The starting design is a nanobody that lies along an exposed strand of its target, a putative RNase H-like nuclease of the bacterial HicB family. Every structure and binding effect described here is predicted by computer; none is measured in a laboratory.

The target: MKGYVVVFEGDEASGYSAYSPDLPGVIAAGDTRGETEQLMWEAMIEHVAALREMGESVPEPATCADATVVDISAA

The starting nanobody: QVQLVESGGGVVQTGDSLMLSCTVSGHISRNAAYGWFRQTPRKQREFVAAISNIGDITIYGNSVKGRFTVSRDNAKNMVYLRMNSLKPEDTAVYFCAVLEGRRLLLFLEENYNYWGQGTQVTVSS

Predicted starting complex, target first:
């Protein structure tokens, strides 16, 4: 099983985009979070297949992801 | 329609630096990605570099990583390729291209919608 981190950006007003730190050559853009997730899934599969067809190595998942909110309003 | 015009090519010596520019005109999605490819007479077109505003992504072909830098000026609709430490094997016609769509596979030339006519770079030993 390969576990690539996917980062989603955006909102309903501006649309969404997606990328993966370990697969930098593939991105997706869609109107909704769900659509963008589906597009990214399809694009990642296609990207990996293309790398294999060209004889290139497929990067292994290596990124751990975590998120936190840092309040810097005080100086 | 969309037009791309490359400039900045020329003849240089091994070890020199050169910067290519790509002027993009016409209507293009703000989510577009921009690529540089190169072609020698005896080989298929090779991926060089690409840039997208999505995720602030830049990517490079293995043969140029560490030596080349792609950048963009959104206000001027310009894309740049800074080429440092040039080698004779970098001799090629360099093409700028635009990729628009919802799935953007940045290194695959067949996915790019619009292409410039190319600019020649020649690196002498």
């Amino acid at each position: 099983m390969k576990g690539y981190v996917v980062v989603f950006e955006g909102d309903e007003a501006s649309g969404y985009s997606a990328y993966s730190p370990d697969l930098p050559g593939v991105i997706a853009a869609g109107d909704t979070r769900g659509e963008t997730e589906q597009l990214m899934w399809e694009a990642m599969i296609e990207h990996v297949a293309a790398l294999r067809e060209m004889g290139e190595s497929v990067p292994e998942p290596a990124t751990c992801a975590d998120a936190t909110v840092v309040d810097i309003s005080a100086a | 329609q969309v037009q791309l015009v490359e400039s900045g090519g020329g003849v240089v010596q091994t070890g020199d630096s050169l910067m290519l520019s790509c002027t993009v005109s016409g209507h293009i999605s703000r989510n577009a990605a921009y690529g540089w490819f190169r072609q020698t007479p005896r080989k298929q077109r090779e991926f060089v570099a690409a840039i997208s505003n999505i995720g602030d992504i830049t990517i490079y072909g293995n043969s140029v990583k560490g030596r080349f830098t792609v950048s963009r000026d959104n206000a001027k609709n310009m894309v740049y390729l800074r080429m440092n430490s040039l080698k004779p094997e970098d001799t090629a016609v360099y093409f700028c291209a635009v990729l628009e769509g919802r799935r953007l596979l940045l290194f695959l030339e067949e996915n790019y919608n619009y292409w410039g006519q190319g600019t020649q770079v020649t690196v002498s030993s």

Residues are numbered sequentially along each chain, without an antibody numbering scheme. The binder's CDR3 loop pairs backbone to backbone with target G25, I27 and A29, while its side chains reach the helical face running from E35 to M54. Alongside, CDR2 rests on target S17, Y19, P24 and I27. Each step changes the binder and is compared with the template, meaning the best design so far.

In CDR3, L105 lies against target V26, E46 and H47. In the model, does L105→P tighten or loosen the complex? It loosens it greatly, and no reliable pose emerges. Proline gives up a backbone NH and restricts the chain, which probably disrupts the segment that pairs with the target's strand.

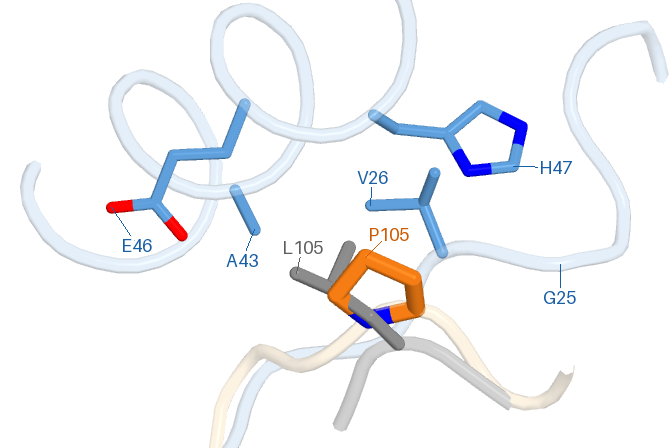
L105→P near target V26, E46 and H47, with the old side chain gray, the new one orange and target residues blue. Dashes in these pictures mark polar contacts in a single prediction; the text counts only contacts that most of the models share.

Also in CDR3, R103 touches target L39 and A43 and forms a salt bridge with E46, while F107 covers H47, L51 and M54. What is the predicted consequence of R103→T with F107→N? Reduced binding, with an uncertain pose. Smaller, polar side chains may cover these largely hydrophobic patches poorly, though we cannot apportion the blame.

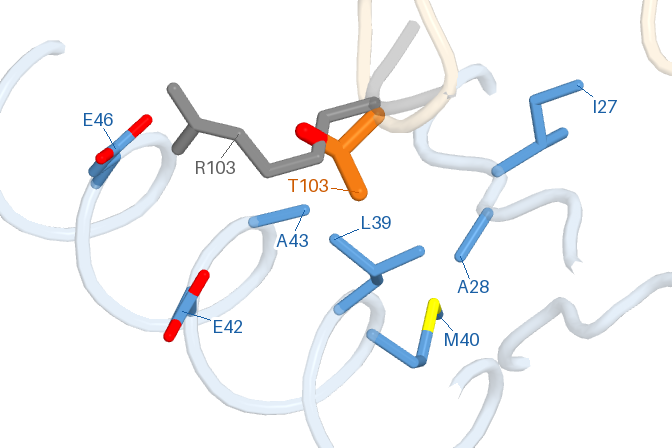
R103→T near target L39, A43 and E46.

N31 in CDR1 grazes target A29, and I54 in CDR2 sits on S17 and I27. Is the computed effect of N31→S with I54→Q on affinity positive, negative or null? Negative, and the binder has no dependable placement. A polar amide may suit the I27 surface badly, but either change could be responsible.

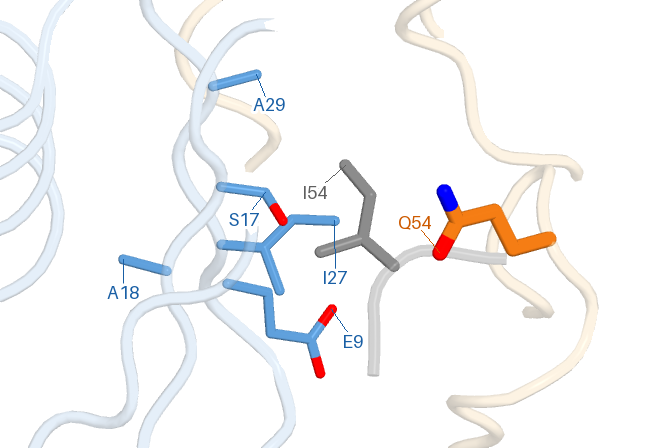
I54→Q near target S17 and I27, with the variant laid onto the earlier design's pose.

Next to I54, G55 only brushes target E9 and Y19. Will I54→V with G55→R let the binder engage more strongly in the model? Yes, and both changes enter the template. V54 keeps the contacts with S17 and I27, while R55 lies against E9 and Y19, forming a salt bridge to the first and a hydrogen bond to the second. Binder N31 also gains a hydrogen bond to S17, and I59 reaches G25. The new charge pair is a plausible cause, although this step does not isolate it.

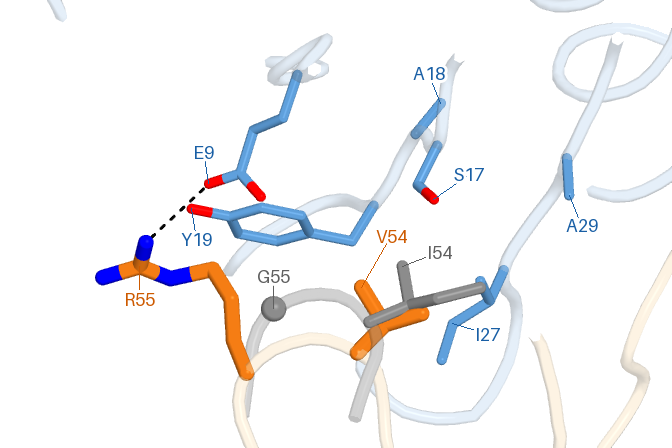
I54→V and G55→R near target E9, S17, Y19 and I27.

S52 in CDR2 makes glancing contact with target I27. Does S52→D tighten or loosen the modelled complex? It loosens it. D52 now presses on I27, as does binder I57, and N31 loses its bond to S17. A carboxylate beside a hydrophobic side chain probably sheds water without compensation.

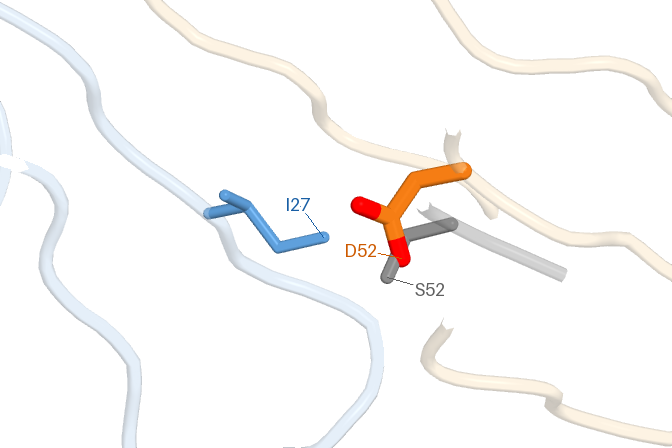
S52→D beside target I27.

N111 in CDR3 has no lasting contact with the target. What does N111→K mean for predicted binding? It enhances it, and the lysine joins the template. K111 forms a salt bridge with target E46, which seems to outweigh the loss of the hydrogen bond from binder N31 to S17.

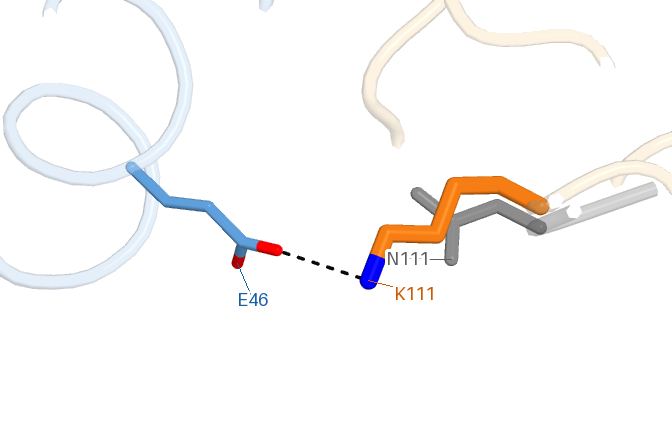
N111→K beside target E46.

L104, central to the paired CDR3 segment, holds target I27 through both backbone hydrogen bonding and side-chain packing. Is the predicted effect of L104→R positive, negative or null? Strongly negative. R104 keeps both interactions, and binder R103 even reaches target E42, so the contacts do not explain the drop. Placing a charge against I27 may be the cost.

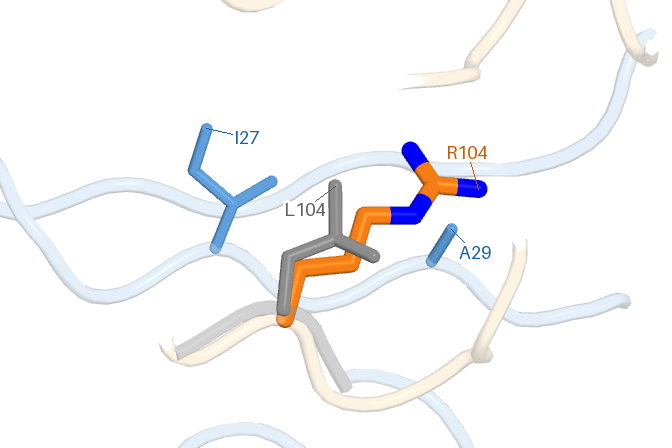
L104→R near target I27 and A29.

Will L104→M, at that same contact with target I27, give stronger predicted engagement? No, about the same, so leucine stays. Methionine preserves the backbone pairing and the packing, and binder L106 also touches I27. An uncharged, greasy side chain of similar size appears to serve equally well.

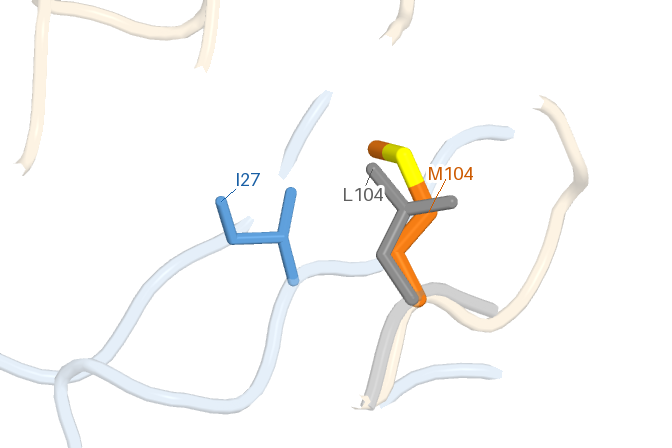
L104→M beside target I27.

R103 still spans target L39, A43 and E46. In the model, does R103→G tighten or loosen the complex? It loosens it sharply. Glycine merely skims I27, A28 and A43, and although binder L106 picks up I27, the salt bridge and the packing on L39 are gone. Extra backbone flexibility may add to the penalty.

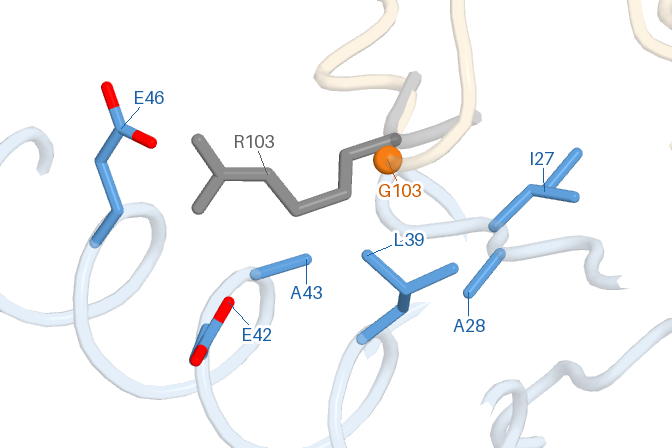
R103→G near target I27, L39, A43 and E46.

What is the predicted result of R103→L, which puts a hydrocarbon side chain at that same site? Reduced binding. Leucine maintains contact with target L39 and A43 but cannot form the salt bridge to E46, and its fit apparently does not make up the difference.

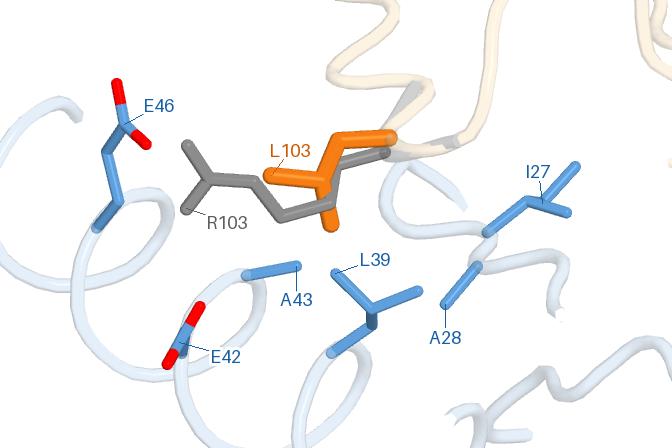
R103→L near target L39, A43 and E46.

In CDR1, R30 hydrogen-bonds to the backbone of target S14 and G30. Is the computed effect of R30→N positive, negative or null? Essentially null, and the template keeps arginine. N30 makes no persistent contact, suggesting that those bonds at the edge of the interface contribute little.

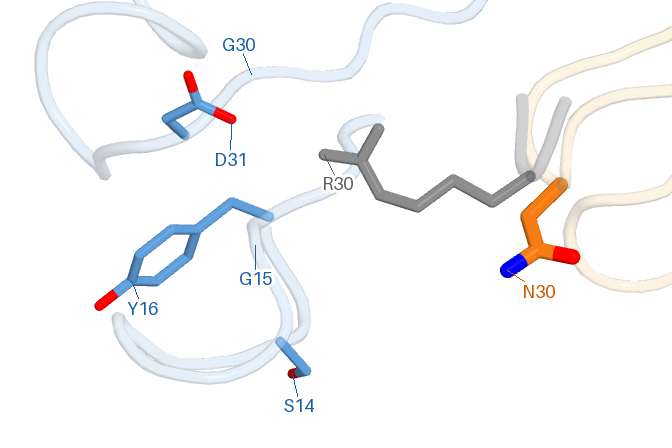
R30→N near target S14 and G30.

L106 in CDR3 pairs with the backbone of target G25 and lies against that residue. Will L106→F make the modelled binder engage more strongly? No, less strongly. F106 keeps those interactions and adds I27, but binder V54 loses I27 and R30 loses its bond to S14. The larger ring may nudge the other loops out of position.

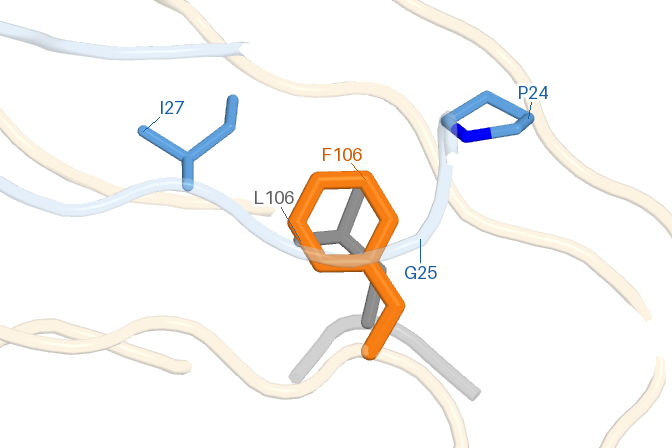
L106→F near target P24, G25 and I27.

In the template, N31 rests on target A29 and K111 pairs with E46. Does N31→L with K111→Y tighten or loosen the predicted complex? It loosens it greatly. L31 finds no stable contact, and Y111 offers E46 a hydrogen bond in place of the salt bridge. Binder S52 and L106 gain I27 and V54 gains Y19, while R30 and L108 let go of S14 and A50. Losing the charge pair probably matters, but the two changes are not separated.

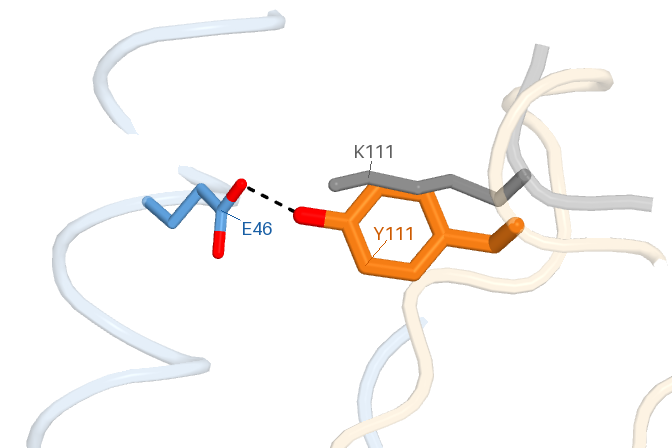
K111→Y beside target E46.

Back at R103, with its packing on target L39 and A43 and its bridge to E46, what is the predicted consequence of R103→I? Enhanced binding, and isoleucine enters the template. It retains L39 and A43 and forfeits the salt bridge, just as leucine did, so contacts alone cannot account for their opposite outcomes. Isoleucine branches next to the backbone, which may favor the extended strand shape or fit this patch more closely, while K111 remains to pair with E46.

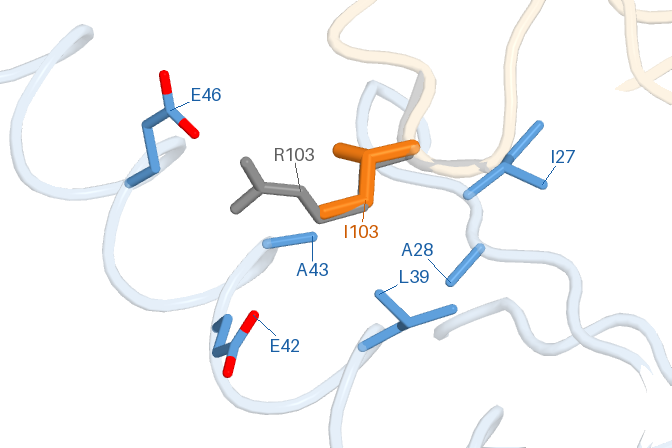
R103→I near target L39, A43 and E46.

S52 grazes target I27, R55 engages E9 and Y19, and I103 covers L39 and A43. Is the modelled effect of S52→K, R55→K and I103→S together positive, negative or null? Strongly negative. K52 lies against I27, K55 keeps the salt bridge but loses the packing, and S103 only brushes its surroundings. Binder V54 also loses S17 and I27, and I57 loses P24. Thinner hydrophobic packing and a charge beside I27 are both plausible causes.

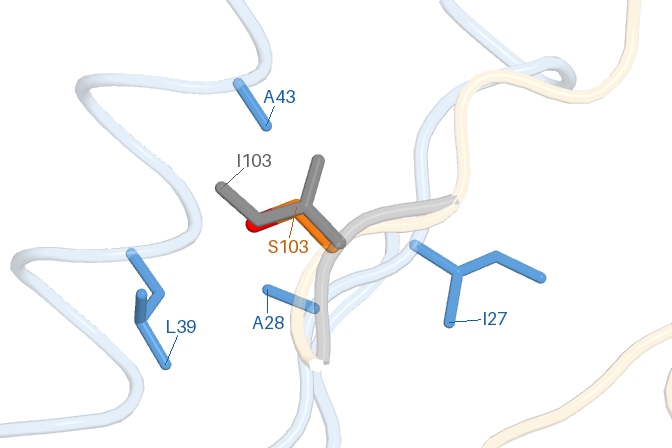
I103→S near target I27, A28, L39 and A43.

L104 still holds target I27 by backbone and side chain. Will L104→D bring stronger engagement in the prediction? No, far weaker. The binder shifts, leaving D104 against V26, A43, E46 and H47, hydrogen-bonded to the H47 backbone but close to the like charge of E46. Backbone pairing with I27 and A29 disappears, and binder V54 leaves S17 and I27, joining R30 and N31 at A29. Charge of either sign seems unwelcome at position 104.

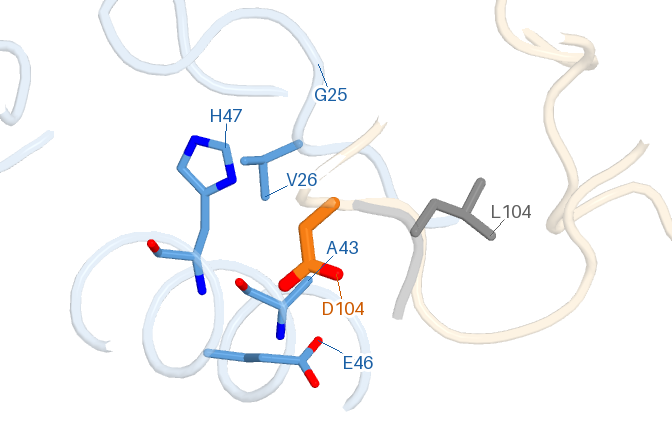
L104→D near target V26, A43, E46 and H47, with the old binder laid onto the new pose.

R55 lies on target E9 and Y19, and I103 on L39 and A43. Does R55→L with I103→L tighten or loosen the computed complex? It loosens it. L55 touches E9, S17 and Y19 without a salt bridge, while L103 keeps the same partners. Binder F107 gains G25, but N31, V54 and I57 lose A29, S17 and P24, respectively. Leucine has already fared worse than isoleucine at 103, so we cannot simply blame the missing charge.

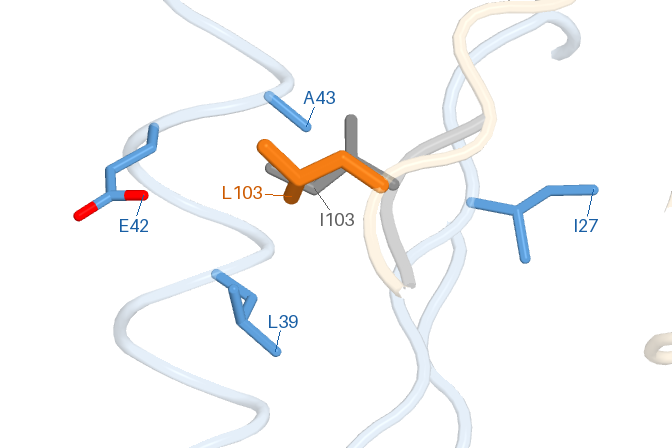
I103→L near target L39 and A43.

In CDR1, N31 touches target A29 and A33 has no regular partner; in CDR2, S52 grazes I27. What follows for predicted binding from N31→Y, A33→V and S52→A? It is enhanced, and all three are carried forward. Y31 spreads over target Y16, S17 and A29 and hydrogen-bonds to the backbone of S14 and Y16. V33 makes no consistent contact, and A52 still only grazes I27. The tyrosine is the likeliest contributor, though the others could help by shaping the loops.

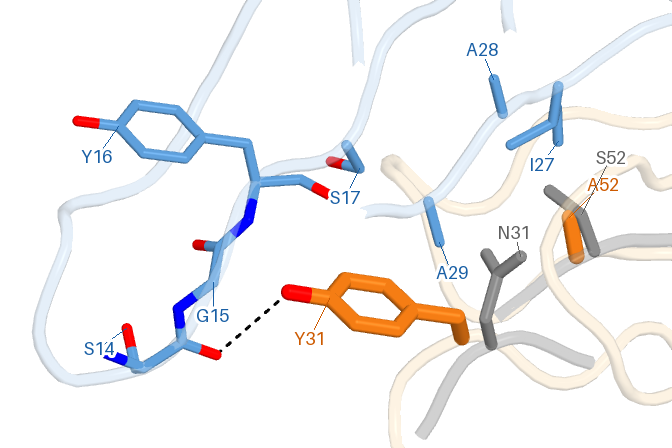
N31→Y and S52→A near target S14, Y16, S17, I27 and A29.

N53 in CDR2 has no steady partner, while F107 now rests on target H47 and L51. Is the predicted effect of N53→D with F107→M positive, negative or null? Roughly null, so neither is kept. D53 remains uninvolved and M107 retains only L51, while binder Y31 loses its bond to S14 and I59 loses G25. Methionine may preserve enough hydrophobic cover, unless the two changes offset each other.

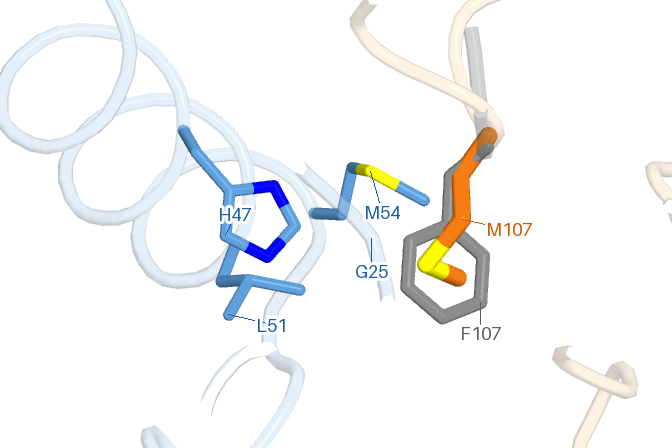
F107→M near target H47, L51 and M54.

The best design overall carries N31→Y, A33→V, S52→A, I54→V, G55→R, R103→I and N111→K. It is predicted to bind far better than the start, with a confidently modelled interface.

Its sequence: QVQLVESGGGVVQTGDSLMLSCTVSGHISRYAVYGWFRQTPRKQREFVAAIANVRDITIYGNSVKGRFTVSRDNAKNMVYLRMNSLKPEDTAVYFCAVLEGRILLLFLEEKYNYWGQGTQVTVSS

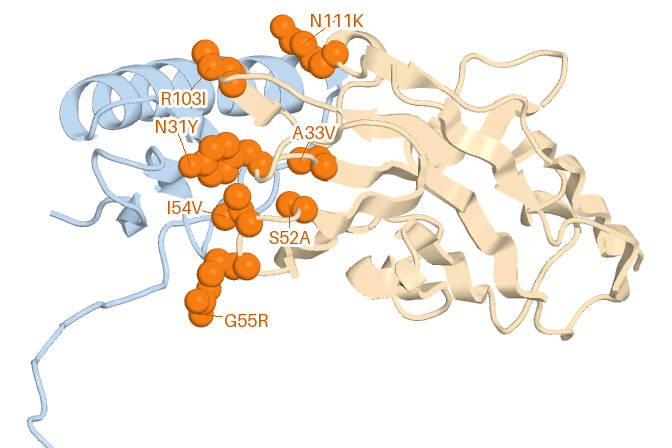
The final complex, with the target pale blue, the binder pale orange and side chains that differ from the start as orange spheres.

What, then, does this target want? The predictions favor a CDR3 whose R102, L104 and L106 pair with the backbone of target A29, I27 and G25, with hydrophobic side chains along that stretch. They prefer isoleucine at 103 against L39 and A43, leucine or methionine at 104 against I27, leucine at 105 and 106, and phenylalanine or perhaps methionine at 107 over L51.

Around this core, they favor positive charges facing target glutamates: K111 at E46, R55 at E9 and the untested R102 at E35. Tyrosine at 31, a small residue at 52 and valine at 54 also belong to the preferred design, though these and R55 are supported only in combination with other changes. The things to avoid are proline at 105, glycine or leucine at 103, a bulky ring at 106, and charge against target I27 from position 52 or 104.